# Designing a nanobody against a putative Mesorhizobium ligase

The target is a putative ligase protein from an unclassified Mesorhizobium, or possibly one domain of it.

Target sequence: MSGEPWYGIGRNGQAFFRWDLASHDPTDRLFFAILAEQMIVPILESRAVAWQRELGLGGKRIRPSHRHISLAMLGDHDGLPRLLVEDACYAGSLVRAQVFDVSFNRLSSFGGGALVLRASDGIPQFEAFWRAFTAALLDSPLKRAVPNSIEPHVTLLRDKARVSKVEERAVEPIGWTVREFVLIHSFLRQDRYQVIRRWQLSGQDDAHAVM

Starting nanobody, numbered sequentially along the chain: QVQLQESGGGLVAAGGSLRLSCAASGNISSFNIMGWYRQAPGKERELVASIDVYGSTAYADSVKGRFTISRDNAKNTVYLAMASLKPEDTAVYYCAAGKYWFPFSIGRYESDYDYWGQGTQVTVSS

In silico complex, binder last:
Amino acid sequence: MSGEPWYGIGRNGQAFFRWDLASHDPTDRLFFAILAEQMIVPILESRAVAWQRELGLGGKRIRPSHRHISLAMLGDHDGLPRLLVEDACYAGSLVRAQVFDVSFNRLSSFGGGALVLRASDGIPQFEAFWRAFTAALLDSPLKRAVPNSIEPHVTLLRDKARVSKVEERAVEPIGWTVREFVLIHSFLRQDRYQVIRRWQLSGQDDAHAVM
Amino acid sequence: QVQLQESGGGLVAAGGSLRLSCAASGNISSFNIMGWYRQAPGKERELVASIDVYGSTAYADSVKGRFTISRDNAKNTVYLAMASLKPEDTAVYYCAAGKYWFPFSIGRYESDYDYWGQGTQVTVSS
Repeated sequence: MSGEPWYGIGRNGQAFFRWDLASHDPTDRLFFAILAEQMIVPILESRAVAWQRELGLGGKRIRPSHRHISLAMLGDHDGLPRLLVEDACYAGSLVRAQVFDVSFNRLSSFGGGALVLRASDGIPQFEAFWRAFTAALLDSPLKRAVPNSIEPHVTLLRDKARVSKVEERAVEPIGWTVREFVLIHSFLRQDRYQVIRRWQLSGQDDAHAVM
Repeated sequence: QVQLQESGGGLVAAGGSLRLSCAASGNISSFNIMGWYRQAPGKERELVASIDVYGSTAYADSVKGRFTISRDNAKNTVYLAMASLKPEDTAVYYCAAGKYWFPFSIGRYESDYDYWGQGTQVTVSS
């Protein structure tokens, strides 16, 4: 219980949040993310269905349109505070980063019963984006929302009973070009996302910035 | 440096009400988290209530519905309105303030706080 609050986004127990709301039942989550590209969504779902069947997993698949790479969590709430949303929108507006590709070639298990896609050798272009993203948050009121660690991944389903027994394995790579990141309001009791704000990334050599 | 000064403690009959105030002074302009902790004789200090800069609050289960935390950011002051007081509420009440906002915490951990007051005694007679 000592030390500063922190969390990470990755395989070591999903995220270690210092904080547990045993007596709290929040209704709203706020977070930054990269949503899977629309053309990739049905491919991810088709693979998730096939892997769930092959591995005998009985848990809940993530809604196909909700699959994403998590960037930073801004907490769970009983209604989103207006000023927090404003600060989050401001922080996102400070990000300056280039479009980049992601590719995931391993099926693996993370804590919390998550079956995920990850990259075996990291994603170097994501690291450049991550530096820009964290620099922006550090220049904002939300500097302590920067996770202490991150491993980019896409969660396909959760099955607390069985996923921990799944051994990591190579899979045919799947990925997309990341052109934007988003601020998401998750309605926790409705399994529904609303994109509050989108920010377009700029092209490297011959793409145009989207305002 | 930053100093926190509690006021409003004292002796009150069971079922009564009391309002604690805590004013901050020094060379800091605002706090992202403020809260009240209490410590009864022979017990560990525990969270009573906390409030962050965005207005989110947390309460100990033992005080929900009876206590209300509020803050005045312009005055760097936090308040604890206590109603329906019970003898079990007897304790030294400490004001606390923190410089940073942390997701998911809402001031539930003592490590969230950078500054602590000296405490004010609340005694509830049966």

All structures and binding changes here are a computer model's predictions, not measurements.

## 1. What does leucine in place of the binder's Phe102 do?

Predicted binding stays about the same. Phe102, in the CDR3 loop, rests against the target's Arg144, whereas leucine only grazes that residue and Gly10. The ring's contact seems to add little here. The starting design remains the template, the best design so far, on which each variant is built.

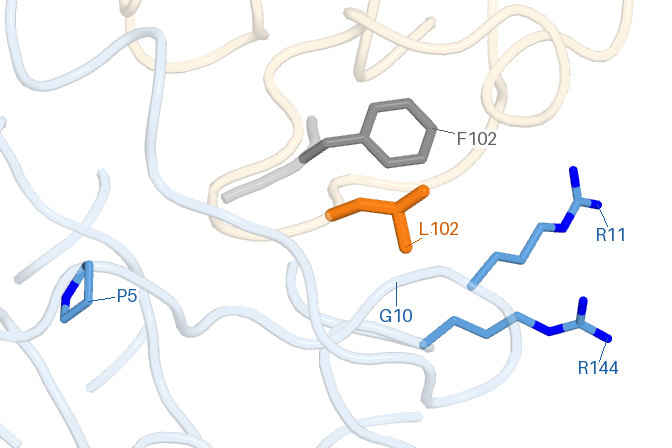
Leucine in place of Phe102 near the target's Gly10 and Arg144, with the old side chain gray, the new one orange and target residues blue. These views use one predicted model apiece and draw its polar contacts as dashes; the text goes by what most predictions agree on, which may be fewer bonds.

## 2. What about leucine in place of Phe104, with aspartate in place of Tyr109?

The modelled interaction gets much weaker. In the template's CDR3, Phe104 lies on a target strand at Met73, Gly75 and Asp76, and Tyr109 hydrogen-bonds to the backbone of the target's Asp20. The variant has no reliable placement, and either replacement could be responsible. Both are dropped.

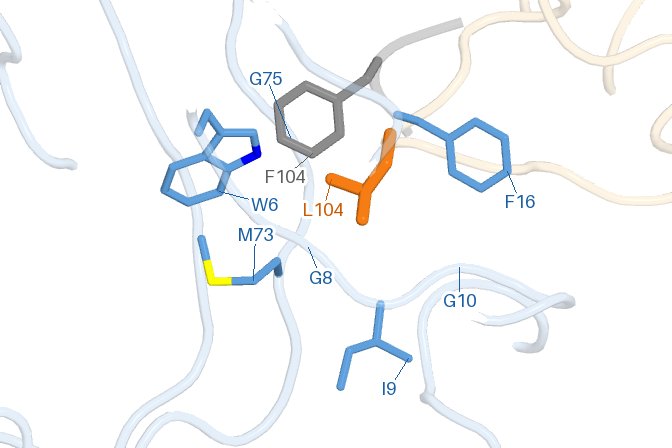
Leucine in place of Phe104, near the target's Phe16, Met73 and Gly75.

## 3. How does leucine in place of Phe104 fare alone?

Predicted binding is again far weaker, so this replacement is enough to do the damage. The model cannot dock the variant with confidence. A flat ring can lie close over the target's Gly75, which has no side chain, and branched leucine probably fits that surface poorly. Phe104 stays.

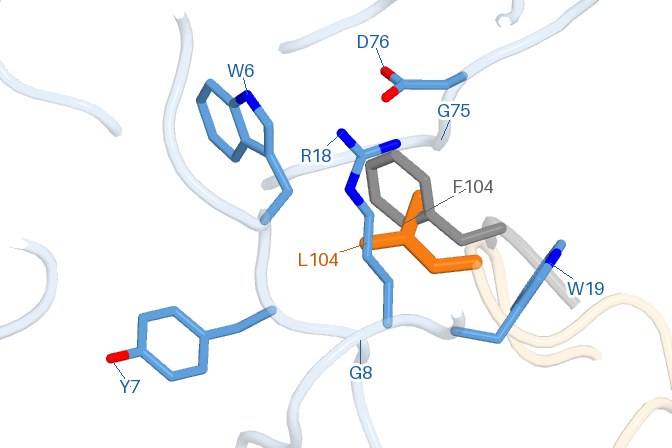
Leucine in place of Phe104, near the target's Trp19, Gly75 and Asp76.

## 4. What follows from tyrosine in place of Phe102 and leucine in place of Tyr109?

The pair is predicted to boost binding. Tyr102 keeps a ring against the target's Arg144, while position 109 trades its hydrogen bond to the target's Asp20 for nonpolar contact with Leu21. Burying leucine against leucine may help, though the two replacements are not tested separately. This variant becomes the template.

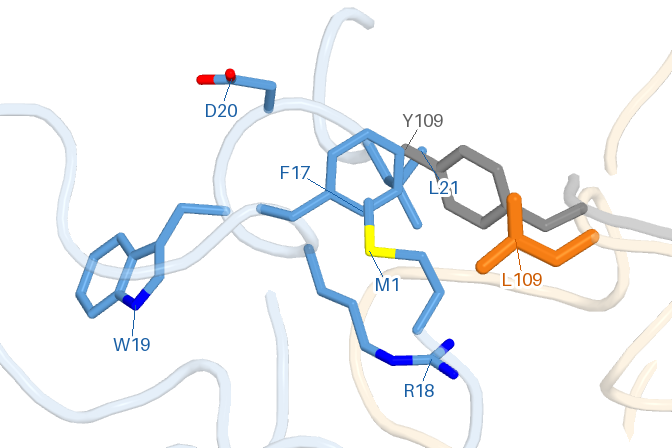
Leucine in place of Tyr109, near the target's Asp20 and Leu21.

## 5. What happens with leucine in place of both Tyr102 and Ser105?

By the model, this variant is far less likely to bind, and its position is uncertain. In the template, Tyr102 meets the target's Arg144 and Ser105 just brushes Leu21. Leucine at 102 is tolerated in the starting design, which points to crowding at 105, although the background now differs. Neither replacement is kept.

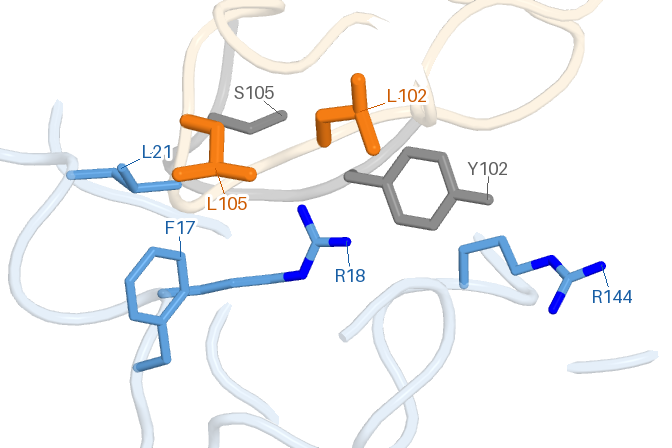
Leucine in place of Ser105 and Tyr102, laid onto the template's pose near the target's Arg18, Leu21 and Arg144.

## 6. How about arginine in place of Tyr100 and glutamate in place of Tyr102?

Predicted binding is much weaker, with no dependable arrangement of the complex. Both CDR3 tyrosines lean on the target's Arg144, and Tyr100 also meets Lys143. Arginine may be repelled by this positive patch, and any attraction to glutamate apparently fails to compensate for the changes. The template keeps both rings.

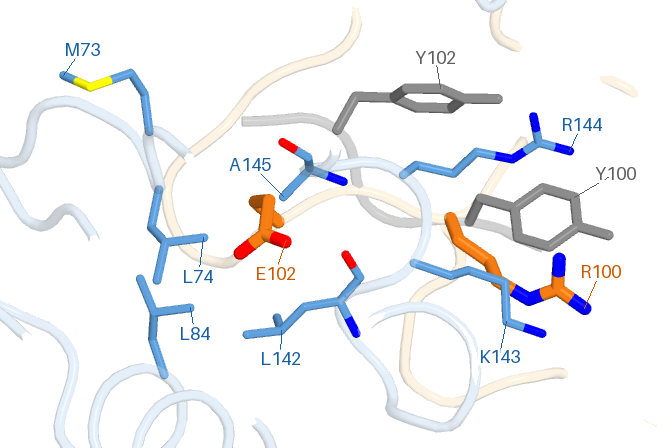
Arginine in place of Tyr100 and glutamate in place of Tyr102, laid onto the template's pose near the target's Lys143 and Arg144.

## 7. What does tyrosine in place of Pro103 do?

It is predicted to diminish binding greatly. Pro103 of CDR3 nestles against the target's Met73, Leu74 and Ala145. Tyrosine keeps Met73 and Leu74 and reaches Gly75 instead of Ala145, while the binder's Phe104 loses Met73, Gly75 and Asp76. The bulky ring appears to displace its neighbour, so proline stays.

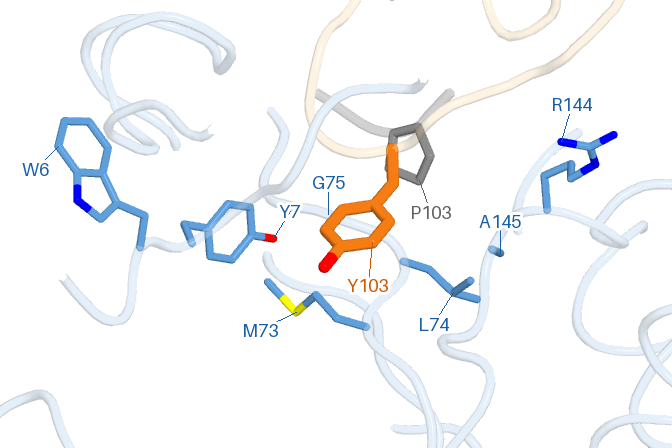
Tyrosine in place of Pro103, near the target's Met73, Leu74, Gly75 and Ala145.

## 8. What comes of glycine in place of Tyr100 and methionine in place of Tyr102?

The modelled interaction weakens sharply, and no trustworthy pose emerges. The rings that cover the target's Lys143 and Arg144 are again both gone. Glycine offers no side chain and may loosen the loop, while methionine lacks a flat face, but their shares are unknown. The template is unchanged.

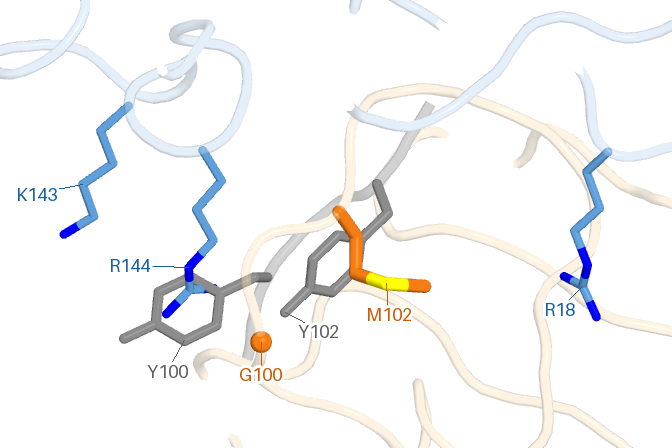
Glycine in place of Tyr100 and methionine in place of Tyr102, near the target's Arg18, Lys143 and Arg144.

## 9. How does tryptophan in place of Tyr100 compare?

Predicted binding is weaker. Tryptophan touches the same target residues, Lys143 and Arg144, so the contacts do not explain the decline. Its larger ring may simply fit less well, and Tyr100 is retained.

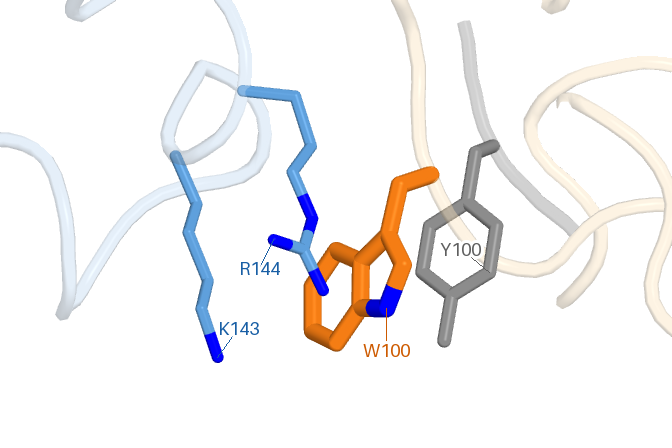
Tryptophan in place of Tyr100, beside the target's Lys143 and Arg144.

## 10. What happens with proline in place of Arg108?

The model finds binding far less likely. Arg108, in CDR3, lies against the target's Leu21 and hydrogen-bonds to its backbone. Proline cannot donate a hydrogen bond and restricts the loop's shape, and either effect could explain why the variant finds no settled position. Arginine stays.

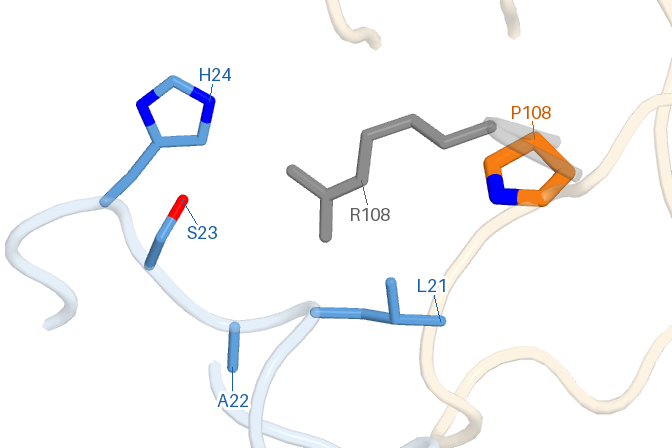
Proline in place of Arg108, laid onto the template's pose near the target's Leu21, Ala22 and Ser23.

## 11. What about phenylalanine in place of Trp101, glycine in place of Ser105 and aspartate in place of Leu109?

Together they make the modelled interaction much weaker, leaving the pose in doubt. In the template, CDR3's Trp101 sits among the target's Leu74, Leu84 and Leu142, while Leu109 contacts Leu21 and Ser105 skims it. A smaller ring may underfill the leucine cluster, and aspartate brings charge to a nonpolar contact. No single cause is isolated, and all are discarded.

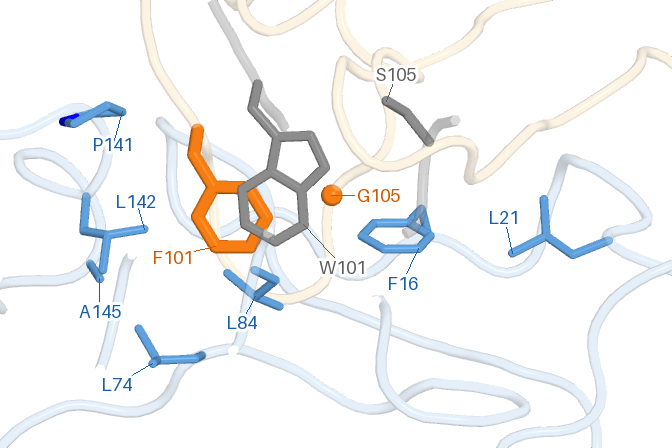
Phenylalanine in place of Trp101 and glycine in place of Ser105, near the target's Leu21, Leu74, Leu84 and Leu142.

## 12. What does tryptophan in place of both Tyr102 and Phe104 do?

Predicted binding falls steeply, and the model cannot place the variant reliably. The template's Tyr102 meets the target's Arg144, while Phe104 is surrounded by the target's Trp6, Tyr7, Met73, Gly75 and Asp76. One or both larger rings may be too bulky. The template stands.

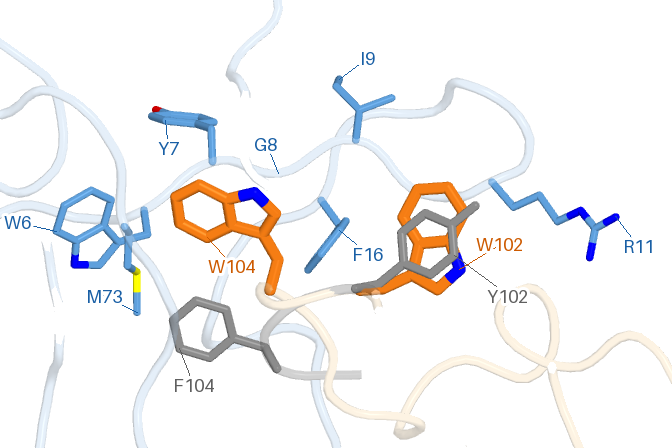
Tryptophan in place of Phe104 and Tyr102, near the target's Trp6, Tyr7 and Met73.

## 13. What follows from leucine in place of Lys99 and tyrosine in place of Leu109?

This pair is predicted to diminish binding. Neither residue at 99, in CDR3, makes lasting contact with the target. Tyr109 still meets the target's Leu21, but the binder's Phe104 loses touch with Trp6. The result fits a preference for a smaller side chain at 109, though an indirect effect from 99 is possible. Neither replacement is carried forward.

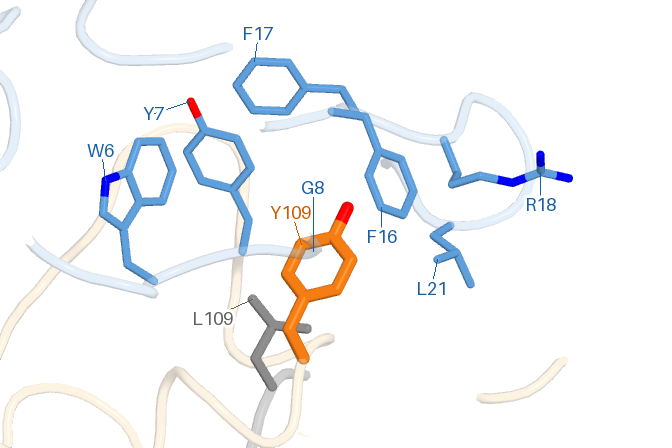
Tyrosine in place of Leu109, near the target's Trp6, Phe16 and Leu21.

## 14. How does histidine in place of Tyr102 fare?

The modelled interaction gets weaker. Histidine still touches the target's Arg144, but the binder shifts and its Phe104 loses the target's Trp6 and Asp76. Since leucine is tolerated here in the starting design, the shift may matter more than side-chain size alone. Tyr102 stays.

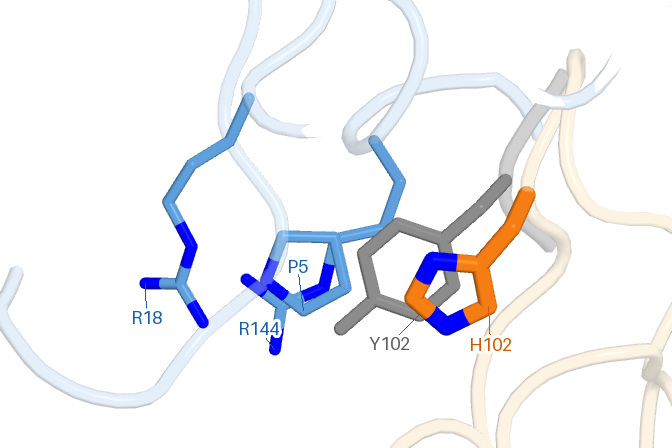
Histidine in place of Tyr102, near the target's Pro5, Arg18 and Arg144.

## 15. What does methionine in place of Asn32 do?

Predicted binding is stronger. Asn32, in CDR1, has no consistent partner on the target, whereas methionine reaches Pro141 in a target loop. Its longer, nonpolar side chain plausibly adds a hydrophobic contact at the edge of the interface. This variant is the new template.

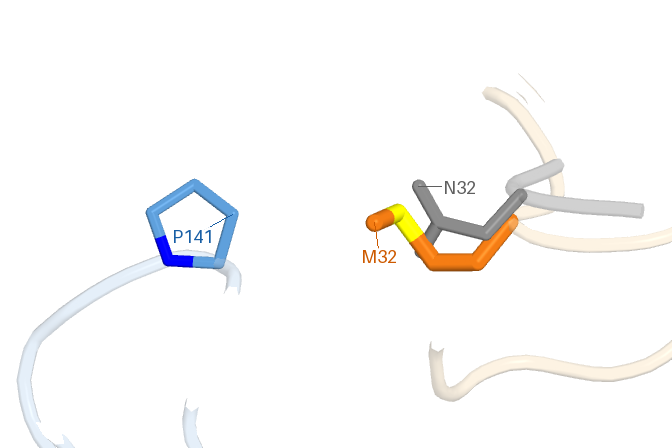
Methionine in place of Asn32, beside the target's Pro141.

## 16. What comes of glycine in place of Ser105, serine in place of Ile106 and valine in place of Leu109?

By the model, this variant is more likely to bind. In the template, Ser105 grazes the target's Trp6, Ile106 has no steady partner, and Leu109 rests on the target's Phe16. Now Val109 meets both Phe16 and Leu21, and CDR3 gathers around the target's Arg18. The backbones of Gly105 and Phe104 hydrogen-bond to it, Tyr102 and Phe104 press against it, and Ser106 brushes it.

Pro103 gives up the target's Met73, and Phe104 gives up Asp76. Smaller residues may let the loop settle closer to Arg18, but no replacement can be credited alone. All three are kept.

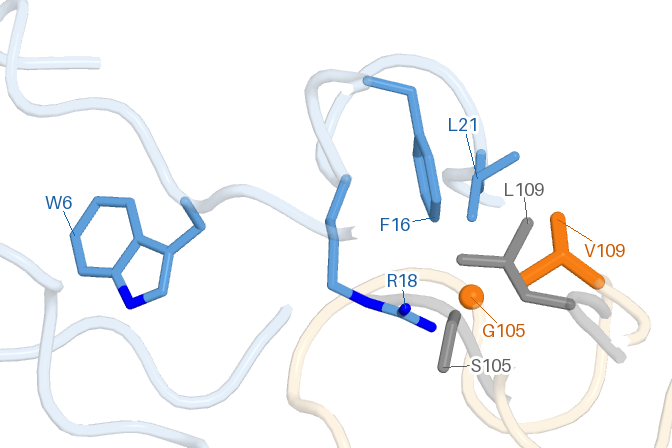
Valine in place of Leu109 and glycine in place of Ser105, near the target's Trp6, Phe16, Arg18 and Leu21.

## What this target wants from a binder

Variant 16 is the best design overall, with a confidently modelled interface and far stronger predicted binding than the start. It carries Met32, Tyr102, Gly105, Ser106 and Val109.

Final sequence: QVQLQESGGGLVAAGGSLRLSCAASGNISSFMIMGWYRQAPGKERELVASIDVYGSTAYADSVKGRFTISRDNAKNTVYLAMASLKPEDTAVYYCAAGKYWYPFGSGRVESDYDYWGQGTQVTVSS

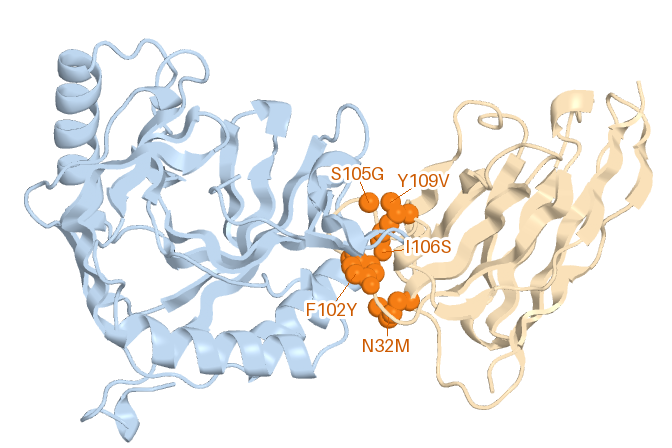
The final complex, with the target pale blue, the binder pale orange and side chains that differ from the start as orange spheres.

The predictions favor a CDR3 with closely fitted rings: Tyr100 on the target's Lys143 and Arg144, Trp101 in its leucine cluster, and Tyr102 against its Arg18 and Arg144. Compact Pro103 leaves room for Phe104 to lie on the target's Met73 and Gly75.

Further along, they favor small residues at 105 and 106 near the target's Arg18, arginine at 108 to bond with the backbone of Leu21, and a modest nonpolar side chain at 109. Methionine is favored at 32, although its contact with the target's Pro141 is not among the final design's main ones.

Some contacts go untested. Tyr54 of CDR2 covers the target's Pro81, Leu83, Leu84 and Leu142 and hydrogen-bonds to Asp87. The binder's Ser111 bonds to the backbone of the target's Ile9, and its Asp112 forms a salt bridge with Arg18.

The predictions argue against tryptophan at 100, histidine at 102, tyrosine at 103, leucine at 104 and proline at 108. With less certainty, since these changes come only in combination, they also disfavor removing both tyrosines at 100 and 102, adding bulk at 104 or 105, and putting a negative charge at 109.